The target is ribonuclease VapC from an Actinomycetes bacterium, possibly a single domain of it: MTCVIDASLMVSYLIRDENSDLADPIVWNQATTVSHVPSLWLYEIASAFRLAELRKRITEEDTQIAMQGLKIMMVDHHHPSTESILEISRQTGLTVYDASYIALCLRDDLPLATLDKKLRSAAIELGIKVLV

The starting binder is a nanobody, numbered sequentially along its chain: QVQLQESGGGLVQAGGSLRLSCAASGRTSNIFEMGWFRQAPGTEREFVAAIRWSRGWTYYADSVKGRFTISIDKAKNTVYLQMNSLKPEDTAVYYCAARSVDRPPSQPAYWGQGTQVTVSS

Predicted starting complex, target first:
């Protein structure tokens, strides 16, 4: 099932954390379809890897292995309009980065895969199907 | 490429145990993750467990946590699923799968043929 995929969910798949048991099957289910993401998604992933390194949760070798896992994903990057992102951020109280996921879901009529509670709640309030 | 062969399925009474094996052959050095999925009649294939080849990190579906253990033997290129405290709802065909970093994006995983597990009440 094609969907918009949250960077934090992808990170939970790529490196071990408390959500990995839920993230792993969602990523496996994307094996035959394209995942859709806003333009900053890879920067969010890179930031999460670097933070994990600084906190010594993973080594640089672990990051290299995780990057290999990222390469096996079919991903399309998108640019929702700045106006829609701002409007959603104002309506929901989400950051503009999180609001960009909602904007993409609404623009293209796509479900959202996320484990983030605030993002999930905002999506449900706006009639977006949430996969988890 | 990678070829997967499952074994160890069978009939067992509720509360019993089975160990499934999945032997990988071919180009196994590029395996990122191996996992087990299952499918009961009239249902979609569901995730059971996975293990990361490099670090041995494990992942479990909530329905099997505490009862099933996934492990690897890298020398034999084999992944195991130890299934304890089996319930009738565990009855399914169990499929081994592998994700490899050198696979084209249109074919992200290799699959075995499946092995039947039947848990009688």
């Amino acid at each position: 099932m094609t969907c918009v995929i949250d960077a934090s969910l992808m990170v939970s798949y790529l490196i071990r954390d408390e959500n990995s048991d839920l993230a792993d099957p969602i990523v496996w289910n994307q094996a035959t379809t394209v995942s859709h993401v806003p333009s900053l998604w890879l920067y969010e992933i890179a930031s999460a890897f670097r933070l994990a390194e600084l906190r010594k949760r993973i080594t640089e070798e672990d990051t290299q292995i995780a990057m290999q896992g990222l390469k096996i994903m079919m991903v399309d990057h998108h640019h929702p309009s700045t106006e829609s992102i701002l409007e959603i951020s104002r309506q929901t109280g989400l950051t503009v980065y999180d609001a960009s996921y909602i904007a993409l879901c609404l623009r293209d009529d796509l479900p959202l895969a996320t484990l983030d509670k605030k993002l999930r709640s905002a999506a449900i309030e706006l009639g977006i199907k949430v996969l988890v | 490429q990678v070829q997967l062969q499952e074994s160890g399925g069978g009939l067992v009474q509720a509360g019993g145990s089975l160990r499934l094996s999945c032997a990988a052959s071919g180009r196994t050095s590029n395996i990122f993750e191996m996992g087990w999925f299952r499918q009961a009649p009239g249902t979609e294939r569901e995730f059971v467990a996975a293990i990361r080849w490099s670090r041995g990190w494990t992942y479990y579906a909530d329905s099997v946590k505490g009862r099933f253990t996934i492990s690897i033997d890298k020398a034999k290129n084999t992944v195991y699923l130890q299934m304890n405290s089996l319930k009738p709802e565990d009855t399914a065909v169990y499929y081994c799968a592998a994700r490899s970093v050198d696979r084209p994006p249109s074919q992200p995983a290799y699959w075995g043929q499946g092995t039947q597990v039947t848990v009688s009440s």

The site on the target is mostly helical. It includes aromatic Tyr13 and Trp28, acidic Asp21 and Asp24, a loop carrying Ile15 and Arg16, and a helical stretch from Asp62 to Ile72. All structures and binding outcomes here are computed predictions, with no experiment behind them. Each round makes one change to the incumbent, the best design so far.

Could p.Phe32Ile, in CDR1, strengthen binding to the target?

Prediction: No, it likely weakens binding. The binder's phenylalanine lies against target Tyr13, Ile65 and Gly69, whereas isoleucine meets Gln68 and Ile72 instead. A flat ring probably covers the surface over the glycine better than a short, branched side chain. The starting design remains the incumbent.

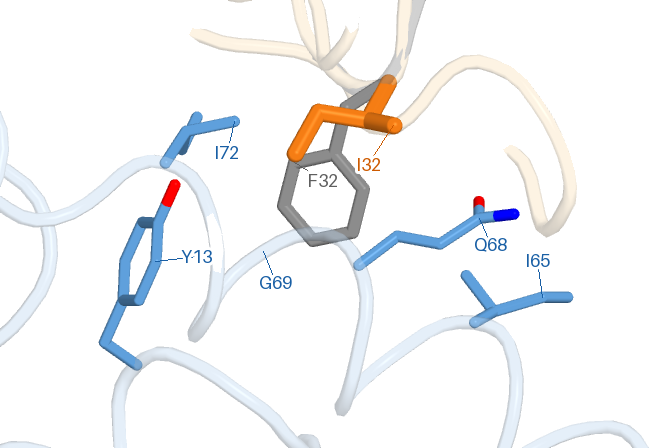
p.Phe32Ile near target Tyr13, Ile65, Gln68, Gly69 and Ile72, with the old side chain gray, the new one orange and target residues blue. Here and below, any dashes link polar atoms that lie close in one sampled model; only those that persist from model to model count as bonds in the text.

What is the expected effect of p.Arg52Leu, in CDR2?

Prediction: Binding is likely impaired. The arginine forms a salt bridge with target Asp24 and hydrogen bonds to the backbone of Tyr13 and Leu14. Leucine can do neither and finds no lasting contact. Nearby packing shifts too, with binder Phe32 leaving target Tyr13. Arginine stays.

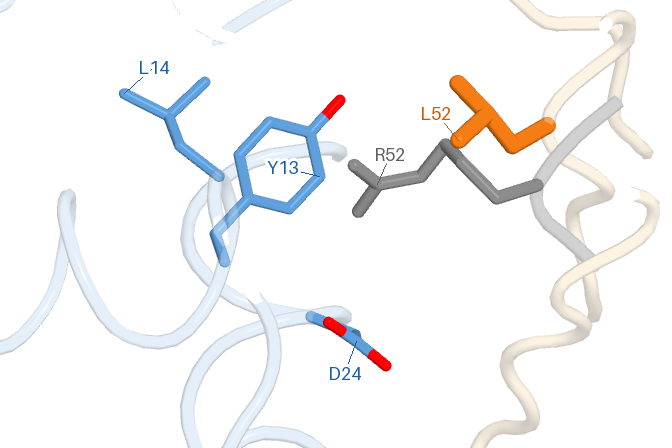
p.Arg52Leu beside target Tyr13, Leu14 and Asp24.

Would p.Arg52Ile make this a better or a worse binder?

Prediction: A much worse binder. No reliable binding pose emerges, so Arg52 is kept. Like leucine, isoleucine lacks the reach and charge to engage target Asp24. Branching close to the backbone might add strain, but the contacts cannot show why it fares so much more poorly.

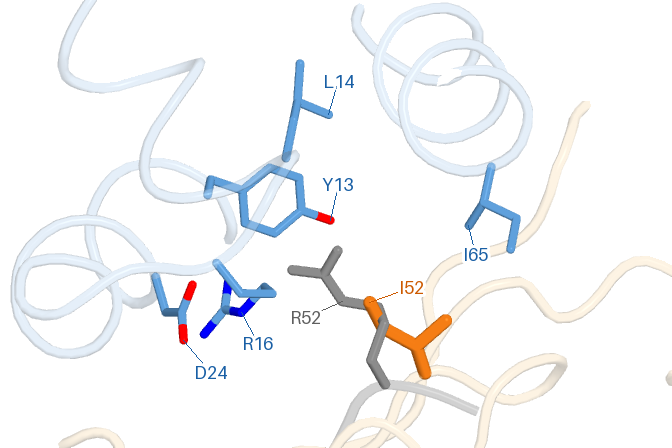
p.Arg52Ile with target Tyr13, Leu14, Arg16, Asp24 and Ile65.

True or false: would p.Pro108Trp, in CDR3, favor binding?

Prediction: False; it would strongly disfavor binding. Proline rests against target Ala31, while the tryptophan variant cannot be placed with confidence. The large indole may not fit there, or the loop may need proline's rigidity. Proline remains.

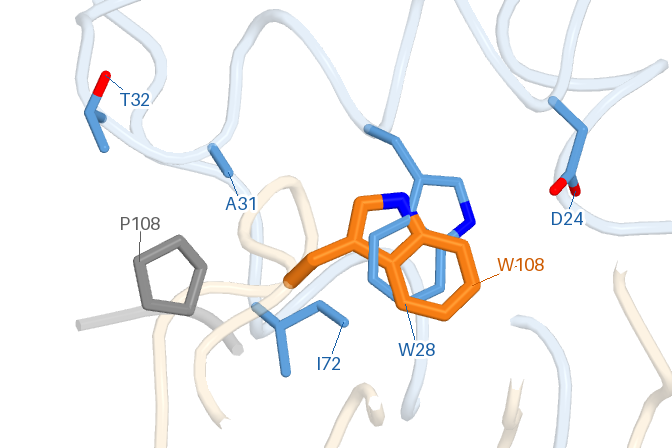
p.Pro108Trp laid onto the earlier design's pose, near target Asp24, Trp28, Ala31, Thr32 and Ile72.

Could p.Ala97Met, at the base of CDR3, boost affinity?

Prediction: No, it likely reduces binding. Both residues touch target Trp28. With methionine, binder Phe47 gains contact with target Trp28 and Asn29, but binder Glu33 loses its hydrogen bond to Trp28 and binder Phe32 leaves target Tyr13. The added bulk seems to nudge the interface out of register, and alanine is retained.

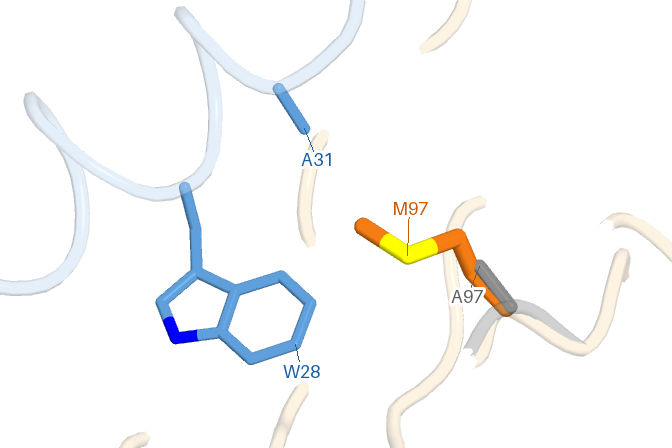
p.Ala97Met near target Trp28 and Ala31, with the old binder laid onto the new pose.

How is p.Arg99Val, in CDR3, expected to compare with the incumbent?

Prediction: Binding is likely comparable. Valine packs against target Trp28 and Ile72 just as arginine does, although binder Val101 slips off Ile72. This suggests that the positive charge is dispensable here. With no clear gain, the incumbent stands.

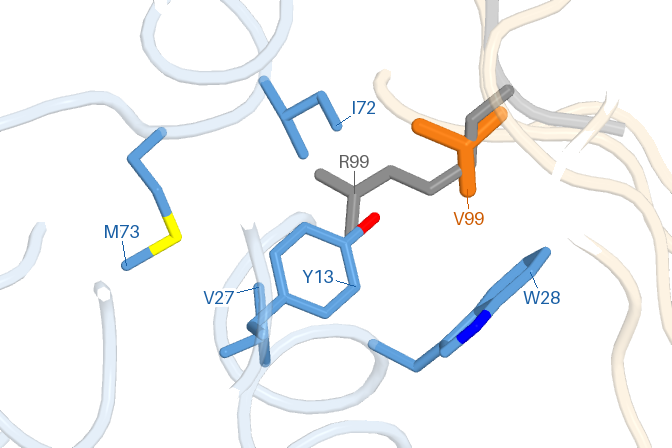
p.Arg99Val among target Tyr13, Val27, Trp28, Ile72 and Met73.

Does p.Ser106Ala, in CDR3, give a better or a worse binder?

Prediction: Neither; it stays comparable. Serine only grazes target Met74, and alanine has no persistent partner. The hydroxyl apparently contributes little, and the change is not adopted.

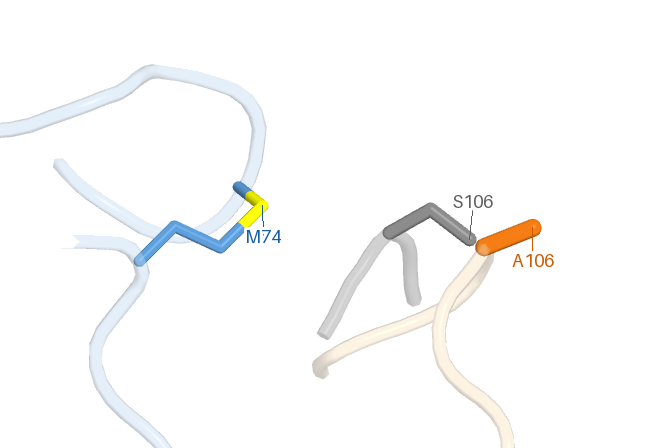
p.Ser106Ala near target Met74.

Is it true that p.Glu33Tyr, in CDR1, would favor binding?

Prediction: False; it would heavily disfavor binding. Glutamate hydrogen bonds to target Tyr13 and Trp28 and packs against the latter, despite lying near the like charge of Asp24. Tyrosine removes that repulsion but yields no dependable pose. Its ring is probably too bulky to reproduce those bonds, so glutamate stays.

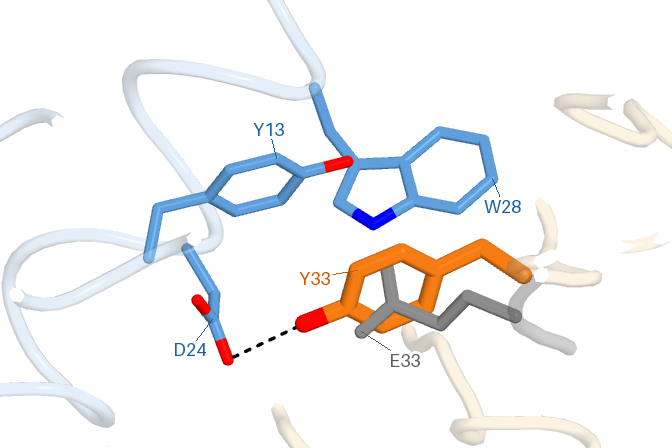
p.Glu33Tyr with target Tyr13, Asp24 and Trp28.

Could p.Pro105Ala, in CDR3, tighten binding?

Prediction: No, binding likely stays level. Proline and alanine each just brush target Met74, so this part of the loop seems peripheral and able to do without the ring. The incumbent is unchanged.

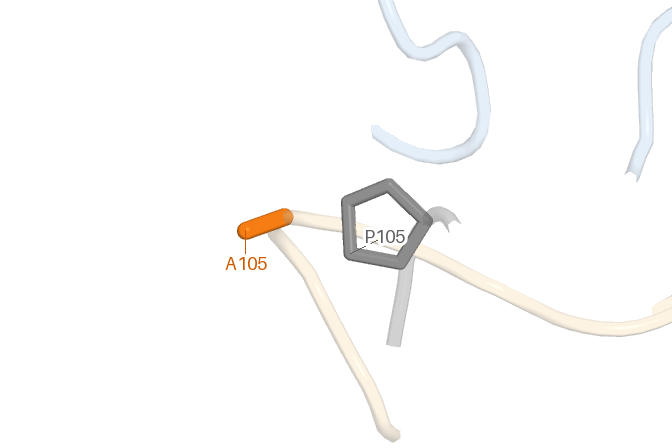
p.Pro105Ala with the old binder laid onto the new pose and no target residue close enough to be drawn.

What binding outcome is expected from p.Ala50Lys, in CDR2?

Prediction: Binding is likely severely impaired. Alanine sits at the edge of contact with target Asp24 and Trp28. Lysine could in principle pair with the aspartate, yet no credible pose is found. There is probably too little room for a long, charged side chain, and alanine is kept.

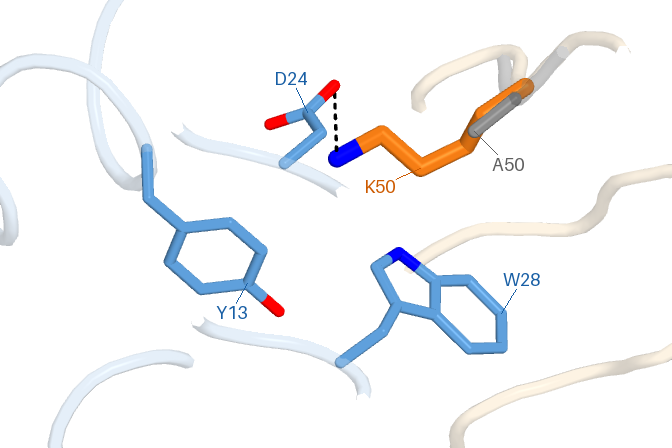
p.Ala50Lys facing target Tyr13, Asp24 and Trp28.

Would p.Arg99Leu, in CDR3, turn this into a better or a worse binder?

Prediction: A better binder. Leucine touches the same target residues as arginine, Trp28 and Ile72, so the contacts alone do not explain the gain. Plausibly it fills this hydrophobic spot more fully than valine, without bringing in arginine's charge. This variant becomes the incumbent.

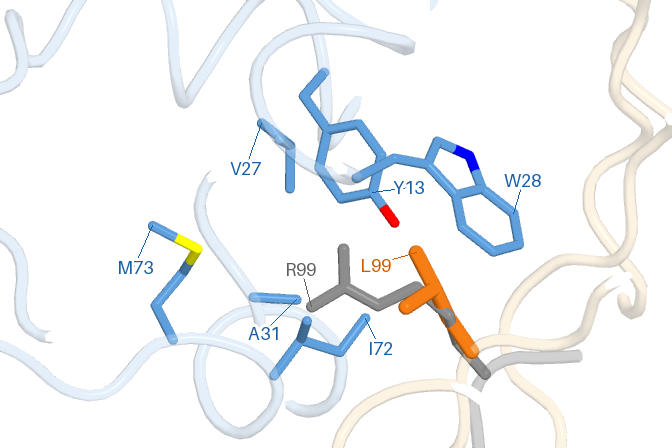
p.Arg99Leu among target Tyr13, Val27, Trp28, Ala31, Ile72 and Met73.

True or false: would p.Gln107Asn, in CDR3, favor binding over the incumbent?

Prediction: False; binding would be essentially unaffected. Glutamine has no regular partner, and the shorter asparagine only skims target Thr32. Binder Pro108 picks up target Ile72 without evident benefit, and glutamine remains.

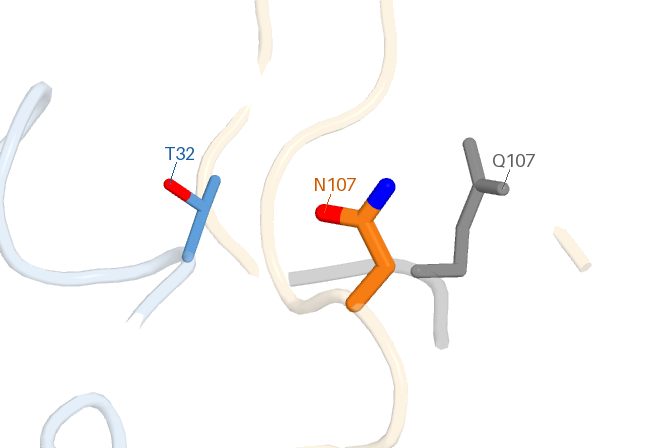
p.Gln107Asn near target Thr32.

Could p.Val101Glu, in CDR3, raise affinity for the target?

Prediction: No, it likely lowers it. Valine packs against target Gln68, while glutamate trades that for packing and a salt bridge with Lys71. Binder Thr58 also gains a backbone hydrogen bond to target Arg16. The new charge pair may not repay the cost of stripping water from the carboxylate. Valine stays.

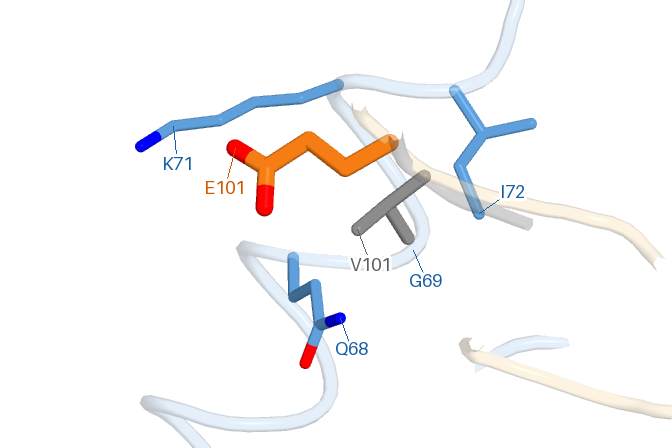
p.Val101Glu beside target Gln68, Gly69, Lys71 and Ile72.

How is p.Arg55Leu, in CDR2, expected to affect binding?

Prediction: Binding is likely improved. Arginine makes a salt bridge with target Asp62. Leucine gives that up, but still touches Asp62 and extends over Ile65 and Ala66. Binder Phe32 moves from target Ile65 to Ala66 and Gln68, while binder Arg52 packs against target Tyr13 and loses its bond to Leu14. Covering the helix's nonpolar face appears to be worth more than the charge pair. Leu55 joins Leu99 in the incumbent.

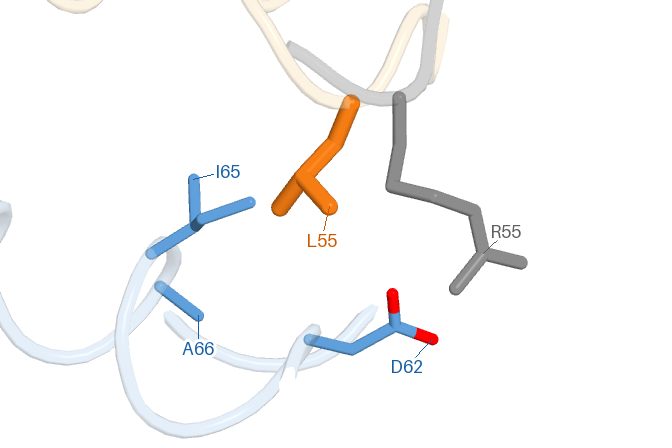
p.Arg55Leu with target Asp62, Ile65 and Ala66.

Does p.Leu99Lys leave a better or a worse binder?

Prediction: A far worse binder. Lysine keeps contact with target Trp28 and hydrogen bonds to Tyr13, but loses Ile72. Binder Phe32 and Leu55 both come off target Ala66. Arginine held on to Ile72 from this position, so lost packing may matter alongside the cost of burying a charge. Leucine is retained.

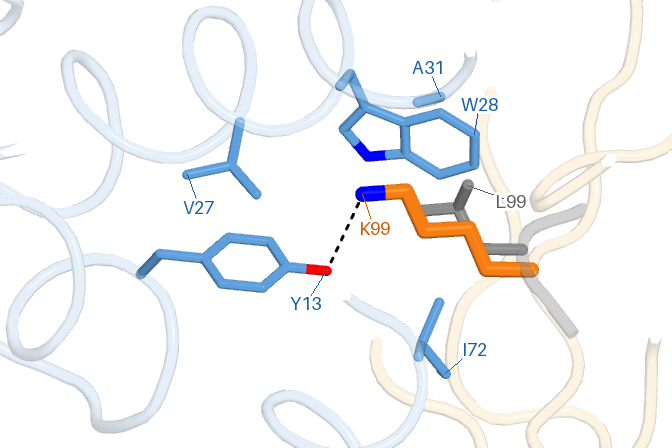
p.Leu99Lys among target Tyr13, Val27, Trp28, Ala31 and Ile72.

Is it true that p.Leu99Tyr would favor binding?

Prediction: False; it would sharply disfavor binding. Tyrosine keeps target Trp28 and Ile72, adds Tyr13, Val27 and Ala31, and hydrogen bonds to the Val27 backbone. However, binder Phe32 shifts from target Ala66 and Gln68 back to Ile65, and binder Leu55 leaves target Asp62. The ring may overfill the space and disturb the fit elsewhere. Leucine stays.

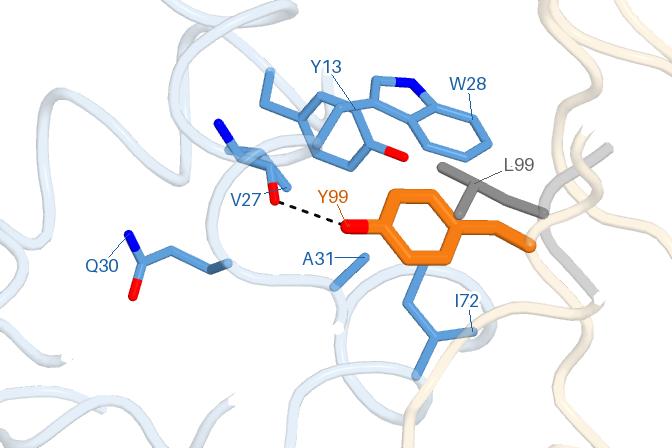
p.Leu99Tyr among target Tyr13, Val27, Trp28, Gln30, Ala31 and Ile72.

Could p.Val101Ile boost binding?

Prediction: No, binding likely stays level. In the current incumbent, valine meets target Gln68, Lys71 and Ile72, and isoleucine keeps only Gln68 and Lys71. The extra carbon seems to find nothing useful to cover, so valine remains.

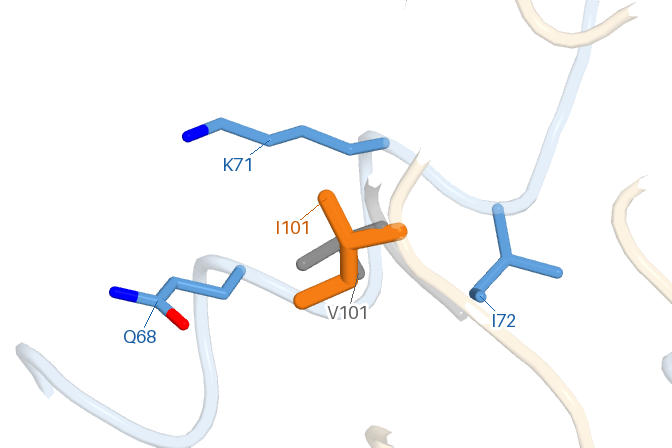
p.Val101Ile beside target Gln68, Lys71 and Ile72.

What is the expected outcome of p.Ala109Leu, in CDR3?

Prediction: Binding is likely improved. Alanine makes no sustained contact, whereas leucine reaches target Trp28 and Thr32. It probably buries more of the tryptophan from a position with room to spare. The change is carried forward.

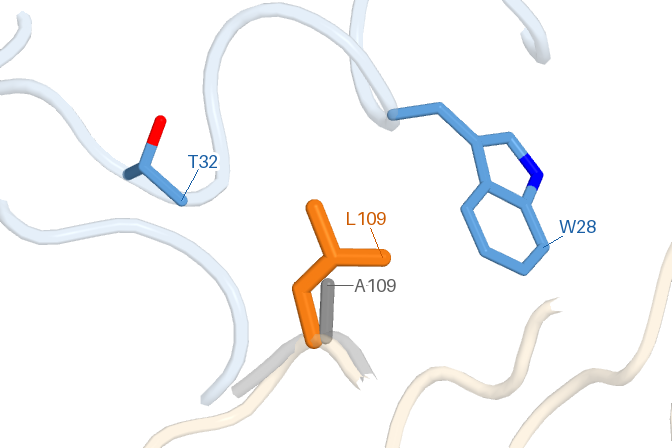
p.Ala109Leu with target Trp28 and Thr32.

The best design overall combines p.Arg55Leu, p.Arg99Leu and p.Ala109Leu. It is predicted to bind far better than the starting nanobody, with a confidently modelled interface.

Its sequence is: QVQLQESGGGLVQAGGSLRLSCAASGRTSNIFEMGWFRQAPGTEREFVAAIRWSLGWTYYADSVKGRFTISIDKAKNTVYLQMNSLKPEDTAVYYCAALSVDRPPSQPLYWGQGTQVTVSS

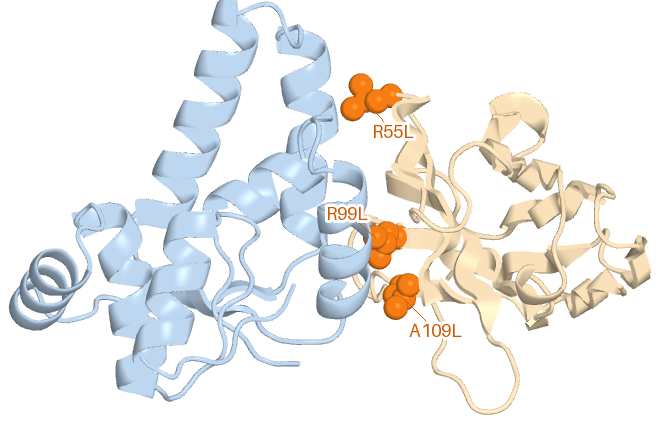
The whole final complex, with the target pale blue, the binder pale orange and the side chains that differ from the start as orange spheres.

What does this target want from a binder?

The predictions favor well-fitted nonpolar cover around a polar core. Target Trp28 is enclosed by binder Phe37, Ala97, Leu99 and Leu109, with leucine the best residue tried at position 99. Along the target's helix from Asp62 to Ile72, the models prefer leucine at binder position 55, phenylalanine at 32, and valine or isoleucine at 101.

In the core, they favor keeping binder Glu33 for its hydrogen bonds to target Tyr13 and Trp28, and binder Arg52 for target Asp24 and the Tyr13 backbone. Binder Trp57, Thr58, Tyr59, Tyr60 and Lys65 engage the target from Ile15 to Asp24, though their importance is untested. Binder positions 105 to 107 seem indifferent to modest changes.

The predictions argue against aliphatic replacements for binder Arg52, larger side chains at 33, 50, 97 and 108, lysine or tyrosine at 99, and glutamate at 101. At this site, an extra salt bridge or a wider spread of contacts is no guarantee of better predicted binding, and the gains come from medium-sized hydrophobic side chains placed where they fit.